# Designing an antibody Fv against a bacterial transcriptional regulator

The target is a bacterial protein annotated as a predicted transcriptional regulator, or possibly one domain of it. Its site combines a largely hydrophobic helical surface with a strand near the C-terminus.

Target sequence: MAIKRVVAWQIAQEMKAQHLSKTALAQKMHTSRAALNRLLDETDTSLTLTTLTSAAKALGKNLRIELA

Starting Fv: VH: QVQLVQSGAEVKKPGSSVKVSCKASGGSISDYLISWVRQAPGQGLEWMGWILPLLDATNYAQKFQGRVIITADESSNTAYMELNSLKSEDTAVYYCAKDDISFGGGFTILVDGYLDIWGQGTMVTVSS VL: DIVLTQTPLSLPVSLGDQASISCRSSQSLLTSNGKTYLHWYLQKPGQSPKLLIYKVSNRFSGVPDRFSGSGSGTDFTLKISRVEAEDLGVYFCSQTDKDFRSTFGAGTKLELK

All structures and binding effects here are computed, not measured. Binder residues carry HC (heavy chain) or LC (light chain), and unprefixed residues are the target's. Numbering is sequential along each chain. Each round makes several replacements together in the parent sequence, the best design so far.

## Round 1

What would you expect from HC D31L + HC I109F?

Prediction: Weaker binding, so the parent sequence stays.

In CDR-H1, HC D31 hydrogen-bonds to the backbone of M1 and I3, which a leucine side chain cannot do. In CDR-H3, HC F109 reaches I3, V7 and L52 but gives up I65. The added hydrophobic contact apparently fails to cover these losses.

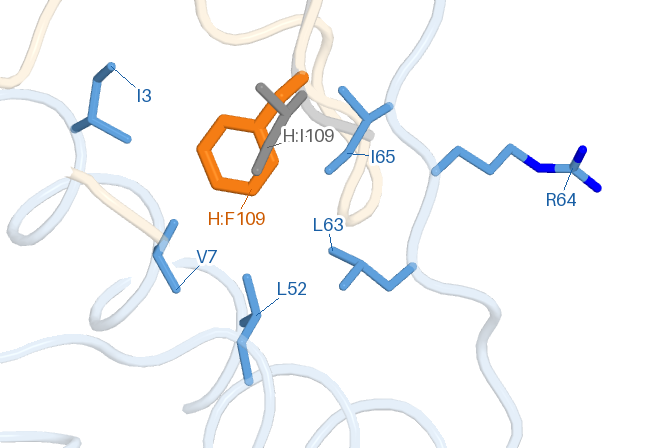
HC I109F near target I3, V7, L52 and I65, with the old side chain gray, the new one orange and target residues blue. These views use one predicted model apiece and draw its polar contacts as dashes; the text follows the consensus of the predictions, so the two can differ.

## Round 2

How does HC L54F + HC L110R + LC S102V compare with the parent sequence?

Prediction: It binds more tightly and becomes the parent sequence.

HC R110 adds a salt bridge to E66 while keeping the leucine's contact with A68. In CDR-H2, HC F54 presents a broader surface to the same I3 and L47. Either could help, whereas LC 102 makes no lasting contact before or after.

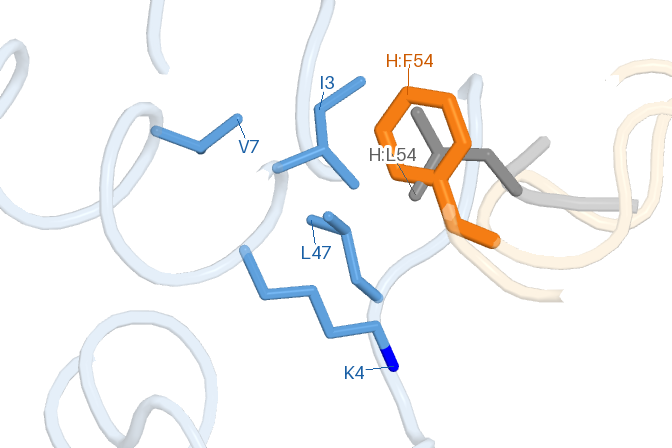
HC L54F beside target I3 and L47.

## Round 3

Would HC F54L + HC R110L + LC T31Q hurt the binder's grip?

Prediction: Yes, it would weaken binding.

Restoring both leucines removes the ring and the E66 salt bridge. New contacts, HC L54 with K4 and LC Q31 with L67, seem not to compensate. This supports keeping HC F54 and HC R110 without separating their contributions.

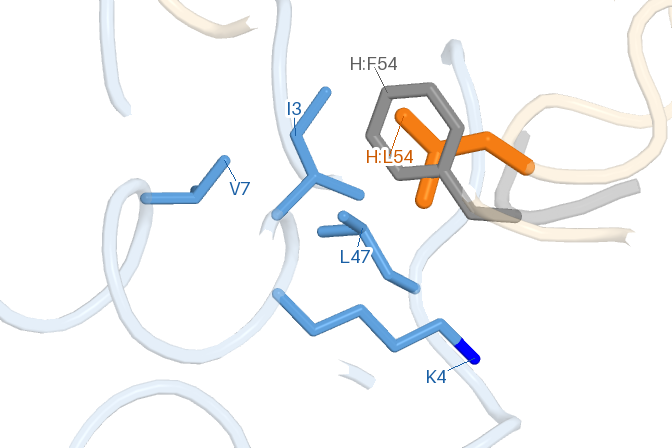
HC F54L beside target I3, K4 and L47.

## Round 4

Is HC S30I + HC L55Y + LC N33Y expected to increase affinity?

Prediction: No; a large decrease is expected.

HC L55 nestles among L47, T48, L49 and L52. The bulkier tyrosine shifts toward R64 and I65 and loses the backbone bond with L49, suggesting a poor fit. LC Y33 forfeits the asparagine's hydrogen bond to L67, while HC I30 picks up K4.

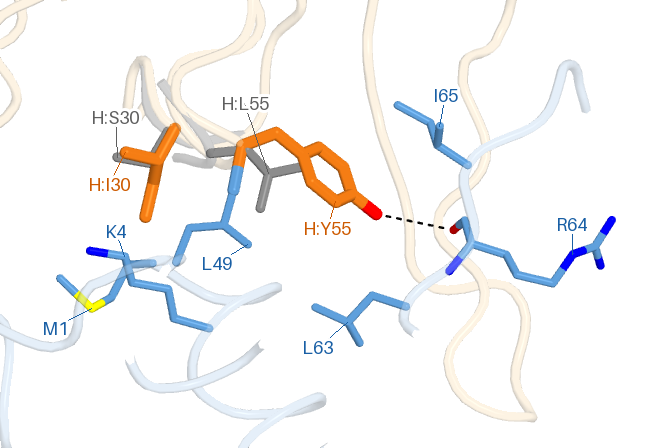
HC L55Y + HC S30I near target K4, L49 and I65, with the old binder overlaid on the new pose.

## Round 5

Does HC L55F + HC F107I + LC Y37V raise binding?

Prediction: It doesn't; it lowers it sharply.

No reliable bound structure emerges, so only the old contacts offer clues. HC F107 lies against I11, A56, L59 and K61, a span isoleucine may not fill. Valine lacks the hydroxyl with which LC Y37 bonds to A68, and HC 55 again receives a bulky ring.

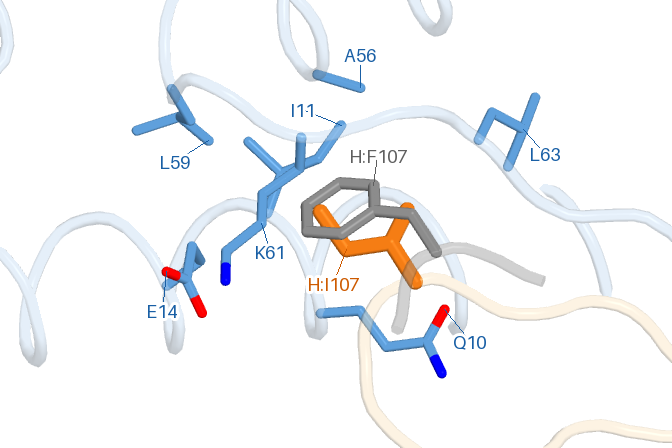
HC F107I among target I11, A56, L59 and K61.

## Round 6

What would you expect from HC D31E + HC A57D + HC I109H?

Prediction: Much weaker binding.

HC H109 keeps its backbone bonds to the strand but exchanges L63 and I65 for V7, bringing a polar ring into hydrophobic surroundings. HC E31 bonds to A2 but no longer to I3, and HC D57 loses alanine's faint contact with L49. Each is a plausible cost.

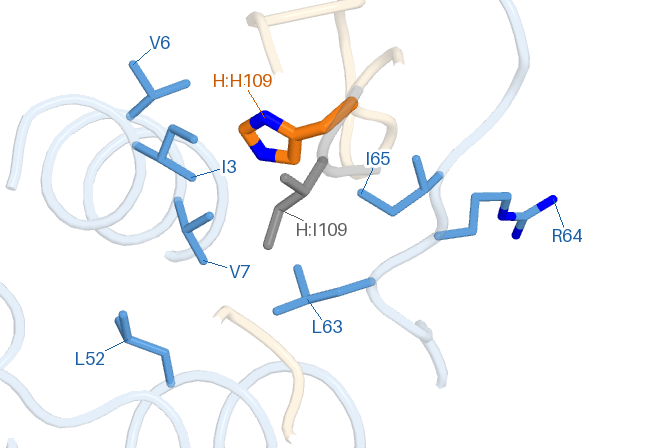
HC I109H near target V7, L63 and I65.

## Round 7

How does HC V111F + HC D112N + LC T96V compare with the parent sequence?

Prediction: It outperforms the parent sequence in affinity and replaces it.

HC F111 retains valine's backbone bonds with E66 and A68 and adds packing against I65 and L67. LC V96, in CDR-L3, also settles against L67, so better burial of the strand's hydrophobic side chains is a likely explanation. HC N112 removes a negative charge near the target's end but only grazes it.

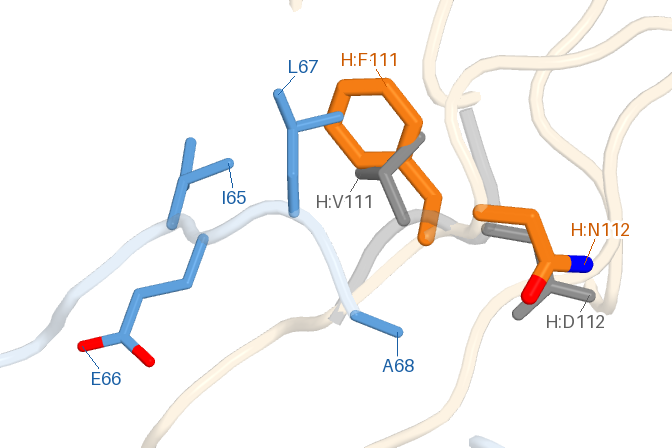
HC V111F + HC D112N beside target I65 through A68.

## Round 8

Would HC S28R + HC G104K hurt the binder's grip?

Prediction: No, binding should hold about steady, and the parent sequence stays.

HC R28 loses serine's marginal contact with M1. HC K104 bonds to Q10 through its backbone, which needs no lysine. Neither new charge finds a partner.

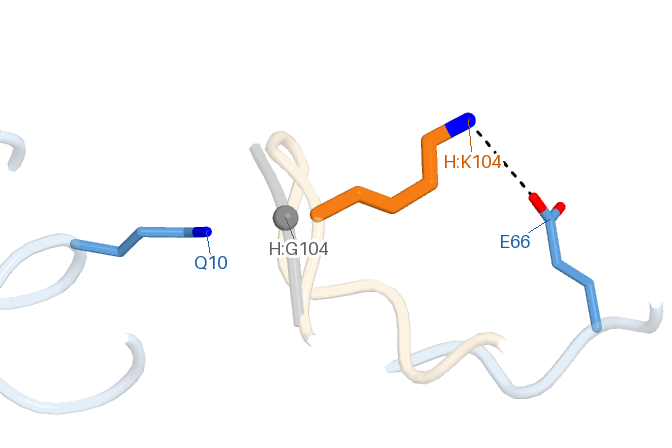
HC G104K near target Q10 and E66.

## Round 9

Is HC D56G + HC F103A + HC G104K expected to increase affinity?

Prediction: No; a decrease is expected.

Alanine keeps I3 and V6 but cannot reach V7 and Q10 as HC F103 does. The missing ring is the likeliest cause, since HC 56 has no stable contact either way and HC K104, now salt-bridged to E66, appears tolerated in round 8.

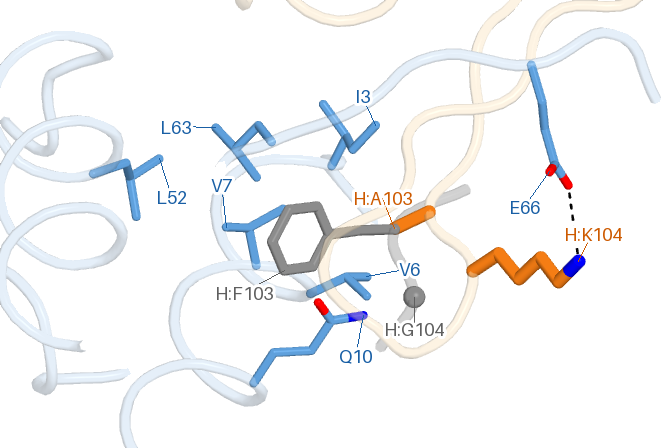
HC F103A + HC G104K near target V6, V7, Q10 and E66.

## Round 10

Does HC S30W + HC D31R + HC F111Y raise binding?

Prediction: It doesn't; it lowers it greatly.

Neither HC W30 nor HC R31 engages the target, and the aspartate's bonds to A2 and I3 vanish. Arginine cannot accept hydrogen bonds from backbone amides as aspartate can. HC Y111 preserves the phenylalanine's contacts, so suspicion falls mainly on CDR-H1.

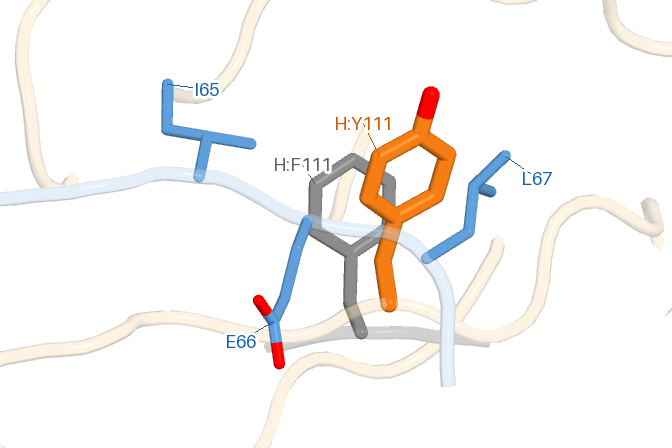
HC F111Y beside target I65, E66 and L67.

## Round 11

What would you expect from HC A57I + HC G106D?

Prediction: Stronger binding, making this the parent sequence.

HC I57 offers L49 more hydrophobic surface than alanine does. HC D106, like the glycine, only brushes N62, though neighboring HC G105 gains a backbone bond to Q10. Other contacts come and go, leaving the cause uncertain.

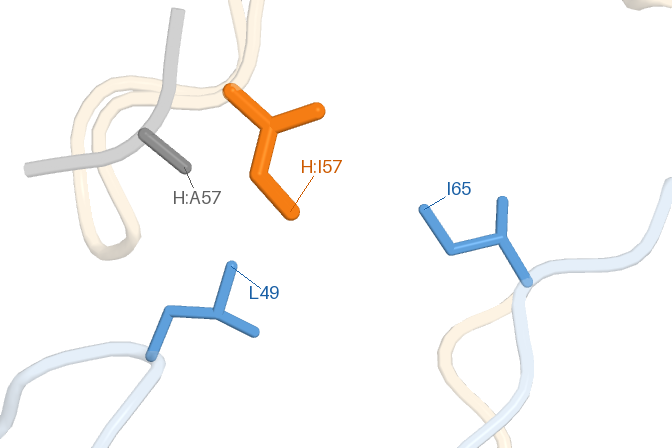
HC A57I near target L49 and I65.

## Round 12

How does HC F54T + HC I57L + HC I109K compare with the parent sequence?

Prediction: Its affinity falls far short.

The complex cannot be modelled with confidence. Lysine would put a charge where HC I109 meets hydrophobic I65, and threonine offers I3 and L47 less surface than HC F54. Both look more disruptive than leucine beside L49.

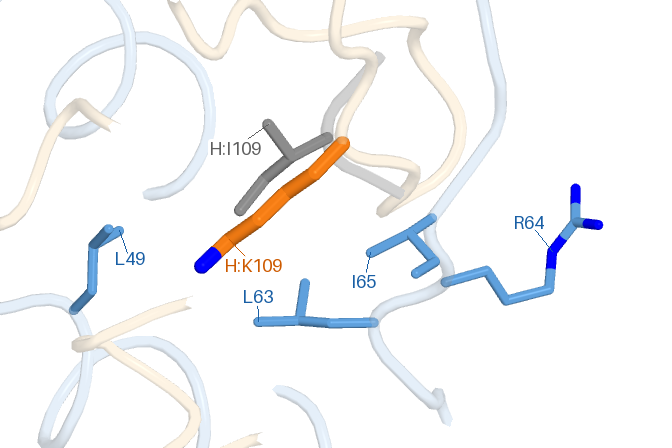
HC I109K near target L49, L63 and I65.

## Round 13

Would HC D31K + HC T108Y + HC I109Y hurt the binder's grip?

Prediction: Yes, it would weaken binding severely.

Again there is no dependable pose. Lysine removes the carboxylate that bonds to A2 and I3, while the tyrosines may crowd the strand where HC T108 and HC I109 lie against R64 through E66.

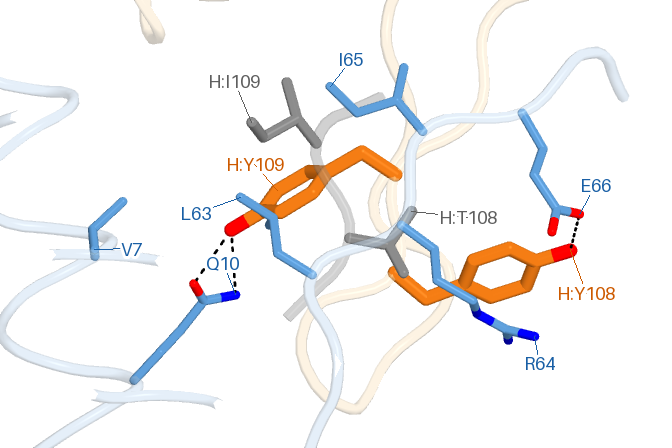
HC I109Y + HC T108Y near target R64, I65 and E66.

## Round 14

Is HC D31N + HC F103L + HC T108N expected to increase affinity?

Prediction: No; a steep drop is expected.

HC N31 keeps the bond to I3 but loses M1 and A2, and HC L103 trades L52 for V6. HC N108 adds hydrogen bonds to R64 and E66, yet HC F107 loses its backbone bond with R64, hinting at disturbed strand pairing.

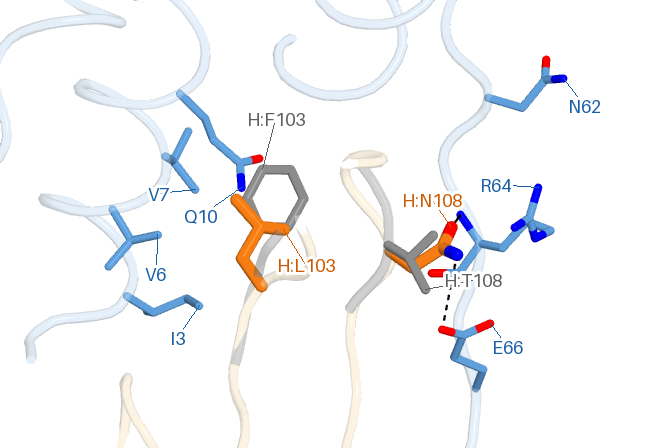
HC F103L + HC T108N near target V6, V7, R64 and E66.

## Round 15

Does HC G105T + HC F111H raise binding?

Prediction: It doesn't; it lowers it substantially.

HC T105 loses glycine's backbone bond to Q10, perhaps because threonine restricts the loop. The more polar HC H111 keeps its backbone bonds and L67 but releases I65.

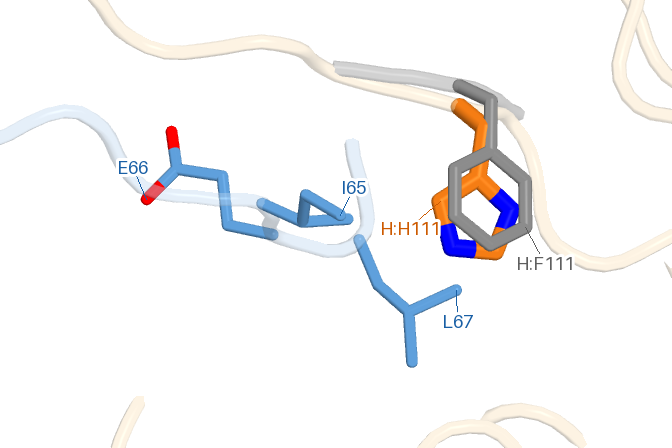
HC F111H beside target I65, E66 and L67.

## What this target wants

The best design comes from round 11 and is predicted to bind far better than the start, with a confidently modelled interface. It carries HC L54F + HC A57I + HC G106D + HC L110R + HC V111F + HC D112N + LC T96V + LC S102V.

Final Fv: VH: QVQLVQSGAEVKKPGSSVKVSCKASGGSISDYLISWVRQAPGQGLEWMGWILPFLDITNYAQKFQGRVIITADESSNTAYMELNSLKSEDTAVYYCAKDDISFGGDFTIRFNGYLDIWGQGTMVTVSS VL: DIVLTQTPLSLPVSLGDQASISCRSSQSLLTSNGKTYLHWYLQKPGQSPKLLIYKVSNRFSGVPDRFSGSGSGTDFTLKISRVEAEDLGVYFCSQVDKDFRVTFGAGTKLELK

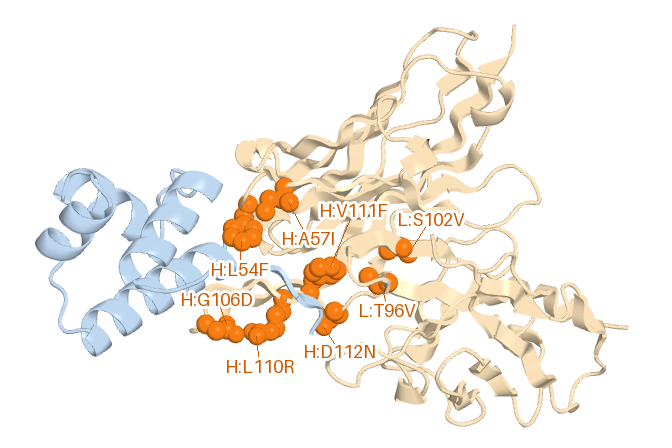
The final complex, with the target pale blue, the binder pale orange and side chains that differ from the start as orange spheres.

Because replacements come in groups, single-position preferences are inferences. The predictions favor CDR-H3 pairing with the target's strand through the backbones of HC F107, HC I109 and HC F111. They favor hydrophobic cover for I65 and L67 from HC I109, HC F111, LC V96 and LC F100, with HC R110 countering E66 and LC Y37 bonding to the chain's end.

On the helical side, they favor phenylalanine at HC 54, 103 and 107, aliphatic HC L55 and HC I57 around L49, glycine at HC 105 beside Q10, and aspartate at HC 31 for the N-terminal backbone.

They argue against replacing HC D31, putting rings or charge at HC 109, enlarging HC L55, shrinking the phenylalanines, or making HC 111 more polar.